User: The target is beta-microseminoprotein from Euteleosteomorpha, a group of bony fishes.

Target sequence: MRSLALAVALGAMLPLIHAYCWMKEPIGDMKQCLYDKDGTWHAIGSSWRTSDCMDCGCNDNGAMDCCTAFGIPTNIPDDCMKEFDQKACKFNVFKKNDRSIPCHALGYSGK

Starting minibinder: SEEELFRKGERLFKEYVRENAGDPEVRRMAQELREALENGDNQGFVEIALKYSGMSPAELYQARSDIEDNA

Folding the sequences together gives this model.
């Protein structure tokens, strides 16, 4: 169920947390982890950055843990805005009237 | 303010639910989000929002940022 209206509503209600993290239990006896969103398999002890900007690890027991790879800038000056950079997995902060002029956020939630 | 942003989102969400109330998935979503809010479960709220929106965390937090900038 994908909708811009739903995303806007839920986005406005989102809490500012340090990071969003989840863990997936091992798949039976298999000594590797499956990242469901892209169908990729990862070896025990490995870590990787996903296409949806999560940092994941495959633990020794086959459990997979993932956390968001980005922080959320806070306390941004009124003449600045933030925009997510999918390639860098981070929010960039810049002047509303000139995207080429960077701004400094006064705080961050997470990394 | 965070309270103002949340109230704006809550109004938009109630409108979305009202417009889509015929869909059982939308009703399930509304119930799950209500429970997370009542329990103060911030991680659970984010998890539910990701589940039903089909969006990535980055996409949802970008949407939050867009509303913040226009408030």
């Amino acid at each position: 169920m994908r909708s811009l209206a739903l995303a806007v509503a839920l986005g406005a209600m989102l809490p500012l947390i340090h990071a969003y993290c989840w863990m997936k239990e091992p798949i039976g006896d298999m000594k590797q982890c499956l990242y469901d969103k892209d169908g990729t398999w990862h070896a025990i002890g490995s870590s990787w950055r996903t296409s949806d900007c999560m940092d994941c690890g495959c633990n020794d027991n086959g459990a997979m843990d993932c956390c968001t790879a980005f922080g959320i800038p806070t306390n941004i000056p009124d003449d600045c805005m933030k925009e997510f950079d999918q390639k860098a997995c981070k929010f960039n902060v810049f002047k509303k009237n000139d995207r080429s002029i960077p701004c400094h956020a006064l705080g961050y939630s997470g990394k | 303010s965070e309270e103002e942003l949340f109230r704006k989102g809550e109004r938009l969400f109630k409108e979305y639910v009202r417009e889509n109330a015929g869909d059982p998935e939308v009703r399930r979503m509304a119930q799950e989000l209500r429970e997370a809010l009542e329990n103060g479960d911030n991680q659970g709220f984010v998890e539910i929002a990701l589940k039903y929106s089909g969006m990535s965390p980055a996409e949802l937090y970008q949407a939050r940022s867009d509303i913040e900038d226009n408030a």

What is the site like?

Advisor: The helical binder meets a hydrophobic helix near the target's N-terminus, the following loop, and strand residues including Tyr20, Lys82 and Phe84. All structures and changes in binding here are computed, not measured. Each mutant is compared with the baseline, the best design so far.

User: By your best estimate, does Phe13Leu/Ala49Leu strengthen, weaken or preserve predicted binding?

Advisor: It greatly weakens it, by this estimate. Binder Phe13 covers target Leu6, Leu10 and Met13, and binder Ala49 also meets Leu10. The mutant has no reliable pose; the larger Leu49 may crowd the target helix.

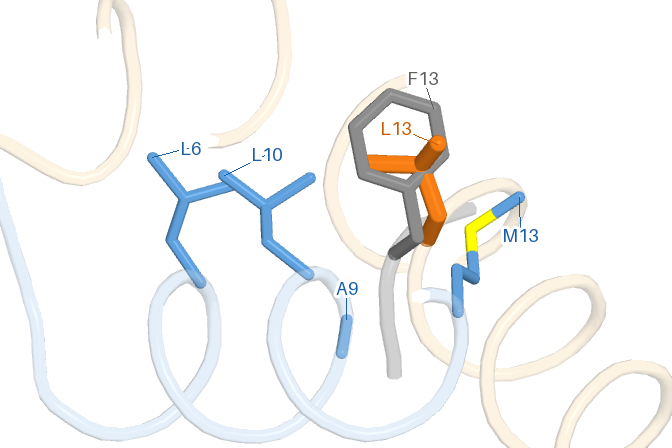
Phe13Leu near target Leu6, Ala9, Leu10 and Met13, with the old side chain gray, the new orange and the target blue. Here and below, any dashes link polar atoms that lie close in one sampled model; some don't hold up in repeat predictions, and the text doesn't count them.

User: Is Asn42His/Asp69Asn predicted to improve on the baseline?

Advisor: Yes, a predicted improvement, and it becomes the baseline. Binder His42 keeps target Pro15 and also reaches Ile17. Binder Asn69 stays against target Met81 and adds a hydrogen bond to the Lys82 backbone. Either could explain the gain.

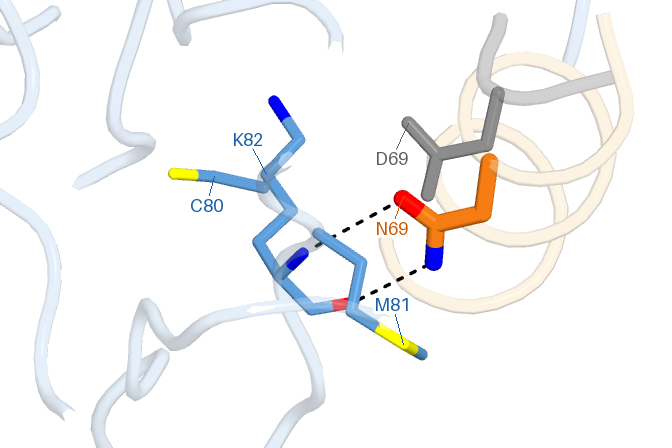
Asp69Asn beside target Cys80, Met81 and Lys82.

User: True or false: Glu47Asn/Tyr61Lys is predicted to cost some binding.

Advisor: True, a large loss is predicted, with no dependable pose. Binder Glu47 touches target Tyr20, while binder Tyr61 nestles among target Leu14, Phe70, Ile72 and Phe91 and hydrogen-bonds to the Pro15 backbone. A charged lysine probably suits that greasy pocket poorly.

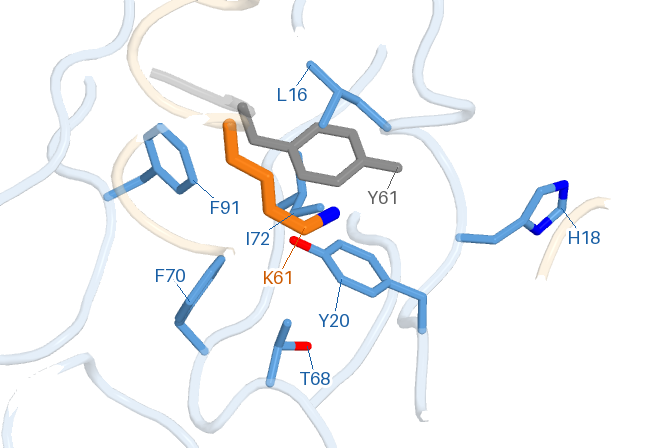
Tyr61Lys among target residues including Tyr20, Phe70, Ile72 and Phe91.

User: Explain what Phe45Glu/Arg64Phe does to binding.

Advisor: It is predicted to impair binding severely, leaving placement uncertain. Binder Phe45 lies on target Met13, Leu14 and Pro15, a nonpolar surface for glutamate to face. Binder Arg64 hydrogen-bonds to the target's Leu14 backbone, which a phenylalanine side chain cannot do.

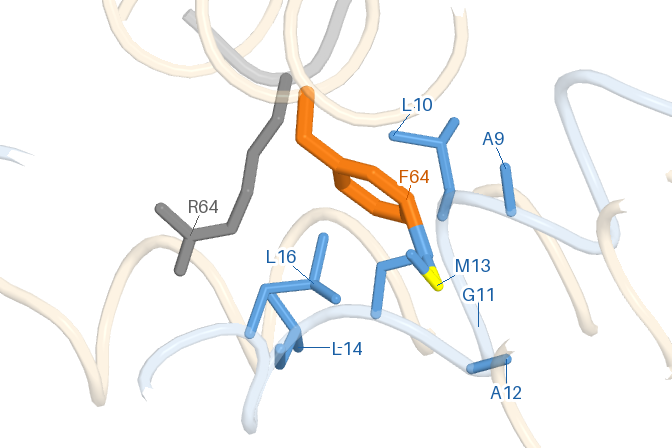
Arg64Phe near target Gly11, Leu14 and Leu16.

User: Would Leu5Phe/Leu33Tyr be expected to bind less well than the baseline?

Advisor: Yes, weaker binding is predicted. Binder Phe5 keeps target Ala12, and binder Tyr33 reaches target Met13 where leucine only grazed Leu10. However, binder Phe6, Leu12 and Phe13 lose contacts with the target helix, suggesting that the bulkier rings disturb the fit.

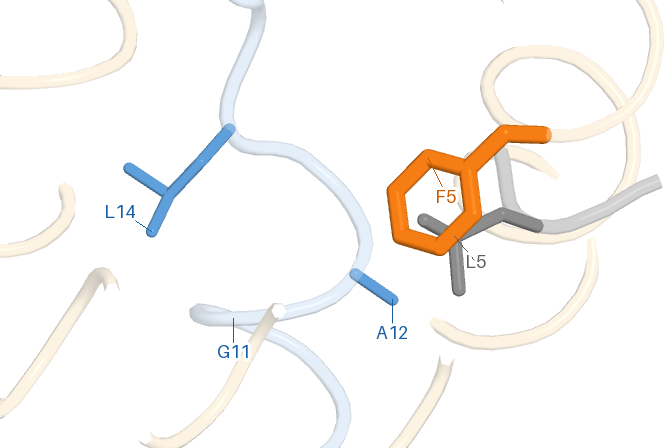
Leu5Phe beside target Gly11, Ala12 and Leu14.

User: What is your estimate for Phe45His/Arg64Asp?

Advisor: Much weaker binding, by this computed estimate. Binder His45 keeps phenylalanine's contacts and hydrogen-bonds to the target's Met13 backbone. Binder Asp64 turns a like-charge approach to target Lys82 into a salt bridge, but gives up Gly11, Leu16 and the Leu14 backbone bond. Arginine's reach may matter more than matching charges.

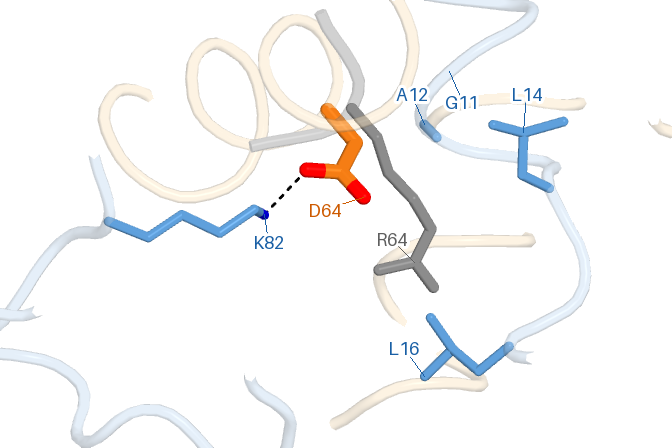
Arg64Asp with target Gly11, Ala12, Leu14, Leu16 and Lys82.

User: Is Phe45Asn/Val46Ile predicted to be an improvement?

Advisor: Yes, it is predicted to be better, and it is carried forward. Binder Asn45 trades some nonpolar contact for a hydrogen bond to the target's Met13 backbone, while binder Ile46 keeps target Pro15, Ile17 and Tyr20. His45 made that bond too, so the bond alone guarantees nothing. Binder Leu33 now reaches target Met13, perhaps because the helices settle differently.

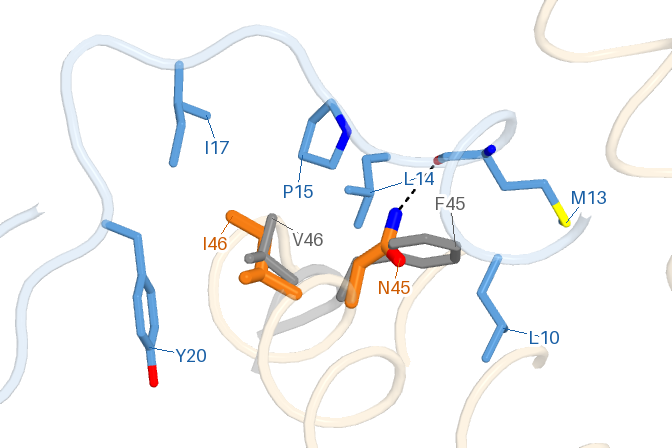
Phe45Asn and Val46Ile near target Met13, Pro15, Ile17 and Tyr20.

User: True or false: Phe6Leu/Tyr16Glu would sacrifice predicted binding.

Advisor: True, heavily so in the prediction. Binder Leu6 still meets target Met13, and binder Glu16 keeps target Leu6 and adds a hydrogen bond to Ser3. Binder Ala49 loses target Leu10, but the contacts hardly explain so large a drop.

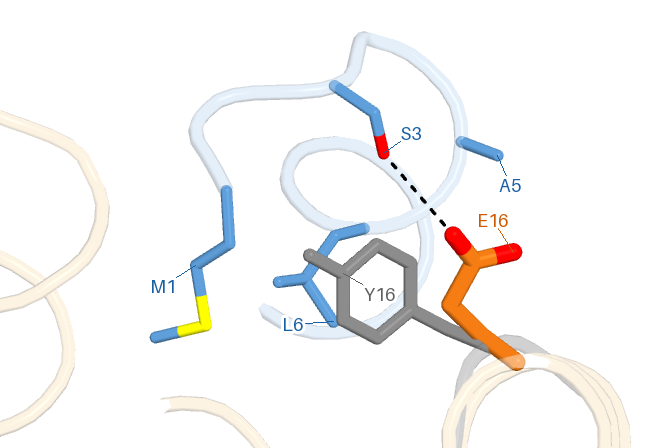
Tyr16Glu near target Met1, Ser3, Ala5 and Leu6.

User: Explain the effect of Phe13Leu/Ala58Leu.

Advisor: It impairs predicted binding. Binder Leu13 gives up target Leu6 and Leu10 for Ala9, keeping Met13. Binder Leu58 adds target Asp52 and Cys53 to Phe70 and Phe84, but binder Pro57 loses target Thr68 and binder Tyr61 loses target Phe91. The extra bulk may displace those neighbors.

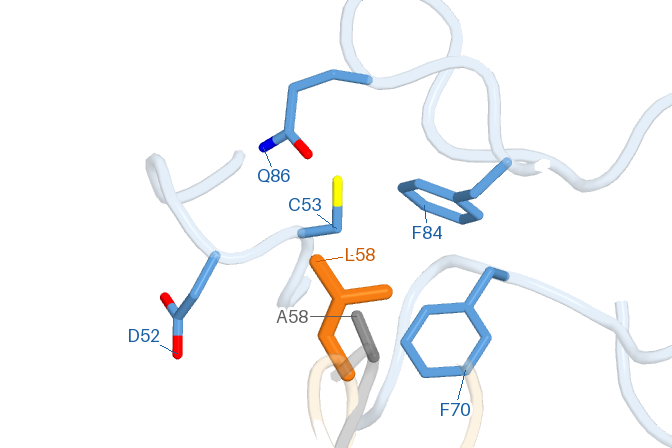
Ala58Leu among target Asp52, Cys53, Phe70, Phe84 and Gln86.

User: Is weaker binding expected from Leu33Lys/Tyr52Ile?

Advisor: Yes, far weaker binding is expected, and no credible complex emerges. Binder Leu33 and Tyr52 rest on target Met13 and Met1, respectively. Putting a charge beside methionine or removing the broad ring could be responsible.

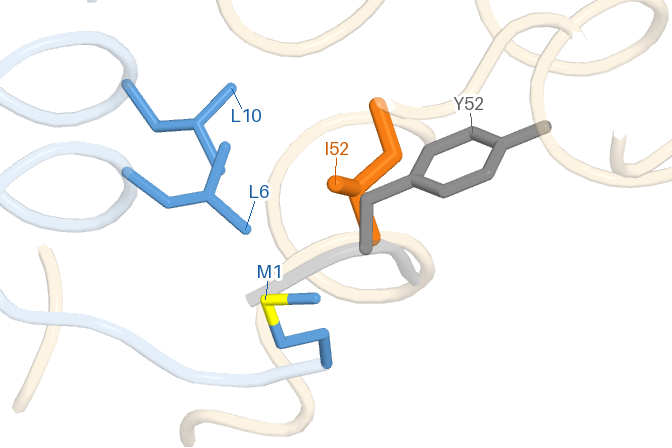
Tyr52Ile near target Met1, Leu6 and Leu10.

User: Does Glu68Leu/Asn69Asp strengthen, weaken or preserve predicted binding?

Advisor: It sharply weakens it, by this estimate, with no trustworthy pose. Binder Glu68 forms a salt bridge with target Lys82, and binder Asn69 bonds to that lysine's backbone. The starting design tolerates Asp69, so the lost salt bridge is the likelier cause.

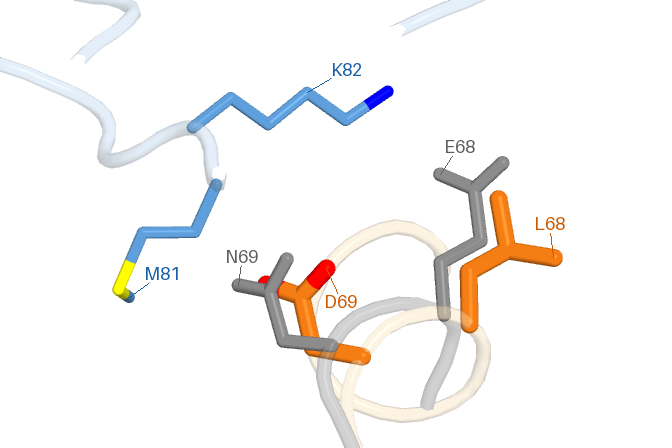
Glu68Leu and Asn69Asp beside target Met81 and Lys82.

User: Is Phe13Leu/Leu50Met predicted to beat the baseline?

Advisor: Yes, a predicted improvement, and it becomes the baseline. Binder Leu13 exchanges target Leu6 for Ala9, this time keeping Leu10 as well as Met13. Flexible binder Met50 stays on target Tyr20. Binder Glu47 gains a hydrogen bond to that tyrosine, and binder Ser53 a backbone bond with target Ser3. Phe13Leu also appears in unfavorable mutants, so its partner replacement seems to matter.

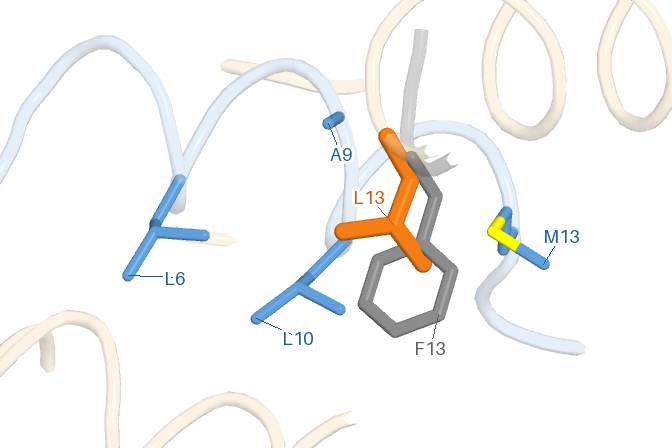
Phe13Leu against target Leu6, Ala9, Leu10 and Met13.

User: True or false: Asn45Phe/Ile46Val is expected to cost binding.

Advisor: True, the predicted loss is large. Restoring the binder's starting residues removes the bond to the target's Met13 backbone, and binder Val46 gains target Pro15 but loses Leu14 and Ile17. This supports Asn45 and Ile46 as a pair without separating their contributions.

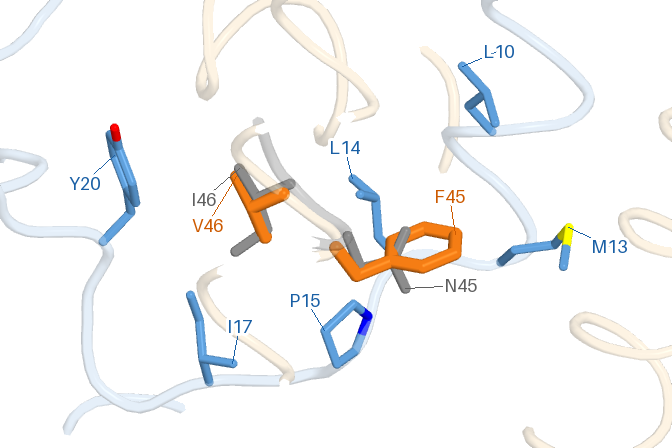
Asn45Phe and Ile46Val near target Met13, Leu14, Pro15, Ile17 and Tyr20.

User: Explain what Leu5Ile/Leu60Phe does.

Advisor: It badly impairs predicted binding, and the pose becomes unreliable. Binder Leu5 touches target Ala12, and binder Leu60 fits against target Ala7 and Leu14. Both positions stay hydrophobic, so shape is the probable problem.

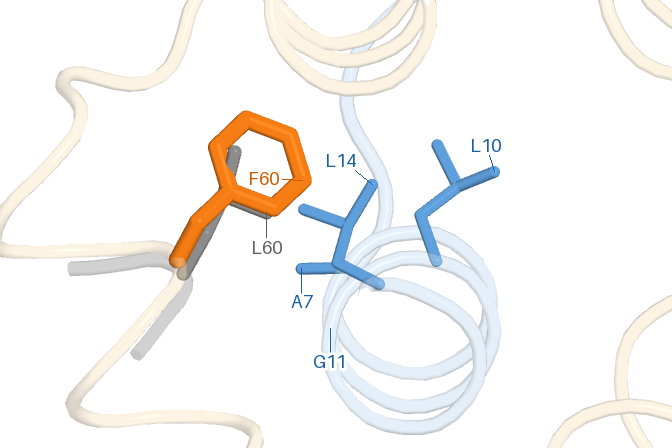
Leu60Phe near target Ala7, Leu10, Gly11 and Leu14.

User: Would Met29Tyr/Ser56Arg be expected to bind less well?

Advisor: Yes, much weaker binding is predicted, without a convincing pose. Binder Met29 lies against target Leu6, and binder Ser56 only brushes target Lys37 and Asp52. A rigid ring might crowd the leucine, or arginine might repel the lysine.

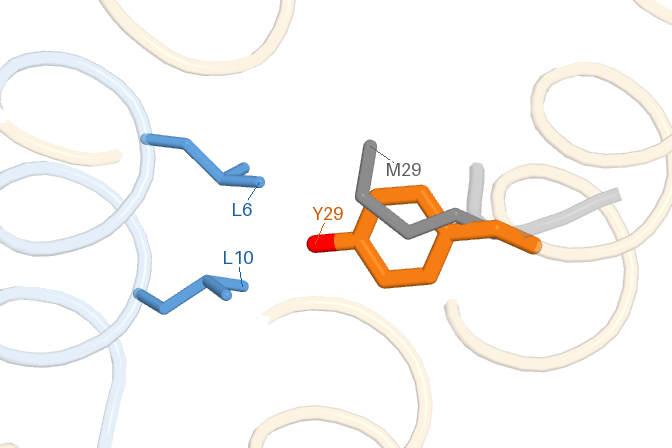
Met29Tyr near target Leu6 and Leu10.

User: What is your best estimate for Phe6Asp/Gln43Arg?

Advisor: It weakens binding considerably, by this computed estimate. Binder Arg43 preserves glutamine's contact with target Tyr20 and its bond to the Cys21 backbone. Binder Asp6 abandons target Met13 and merely skims Ala12, while binder Leu5 and Leu13 also lose contacts. Replacing the hydrophobic ring is the likelier cause.

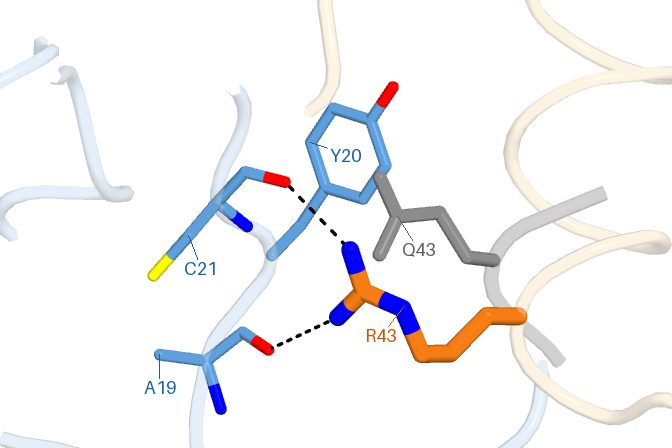
Gln43Arg beside target Ala19, Tyr20 and Cys21.

User: Which design is best overall?

Advisor: The one combining Asn42His/Asp69Asn, Phe45Asn/Val46Ile and Phe13Leu/Leu50Met. It is predicted to bind far better than the start, with a confidently modelled interface.

Final sequence: SEEELFRKGERLLKEYVRENAGDPEVRRMAQELREALENGDHQGNIEIAMKYSGMSPAELYQARSDIENNA

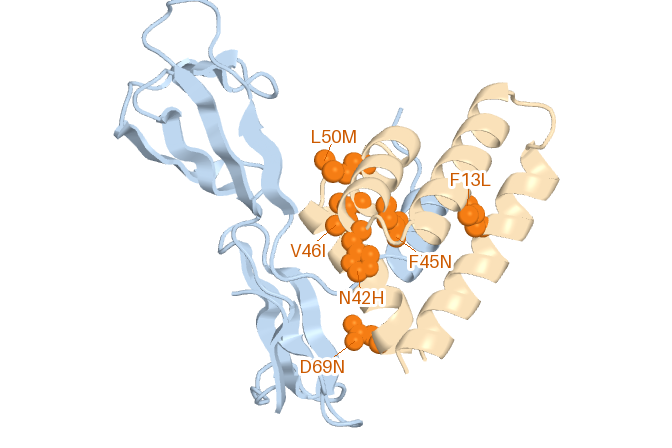
The final complex, with the target pale blue, the binder pale orange and side chains that differ from the start as orange spheres.

User: What does this target want from a binder?

Advisor: The predictions favor a close-fitting hydrophobic surface for its helix, from binder Phe6, Leu13, Tyr16, Met29, Leu33 and Leu60, with small alanines at 49 and 58. Along the target's Met13 to Tyr20 stretch, they favor binder His42, the Asn45 and Ile46 pair, and Met50. Binder Tyr61 fills the aromatic pocket, Arg64 reaches the target's Leu14 backbone, and Glu68 and Asn69 engage target Lys82.

They disfavor new charges on nonpolar contacts and extra bulk at snug positions, even where a contact is gained. Because the replacements come in pairs, each single-position preference remains an inference.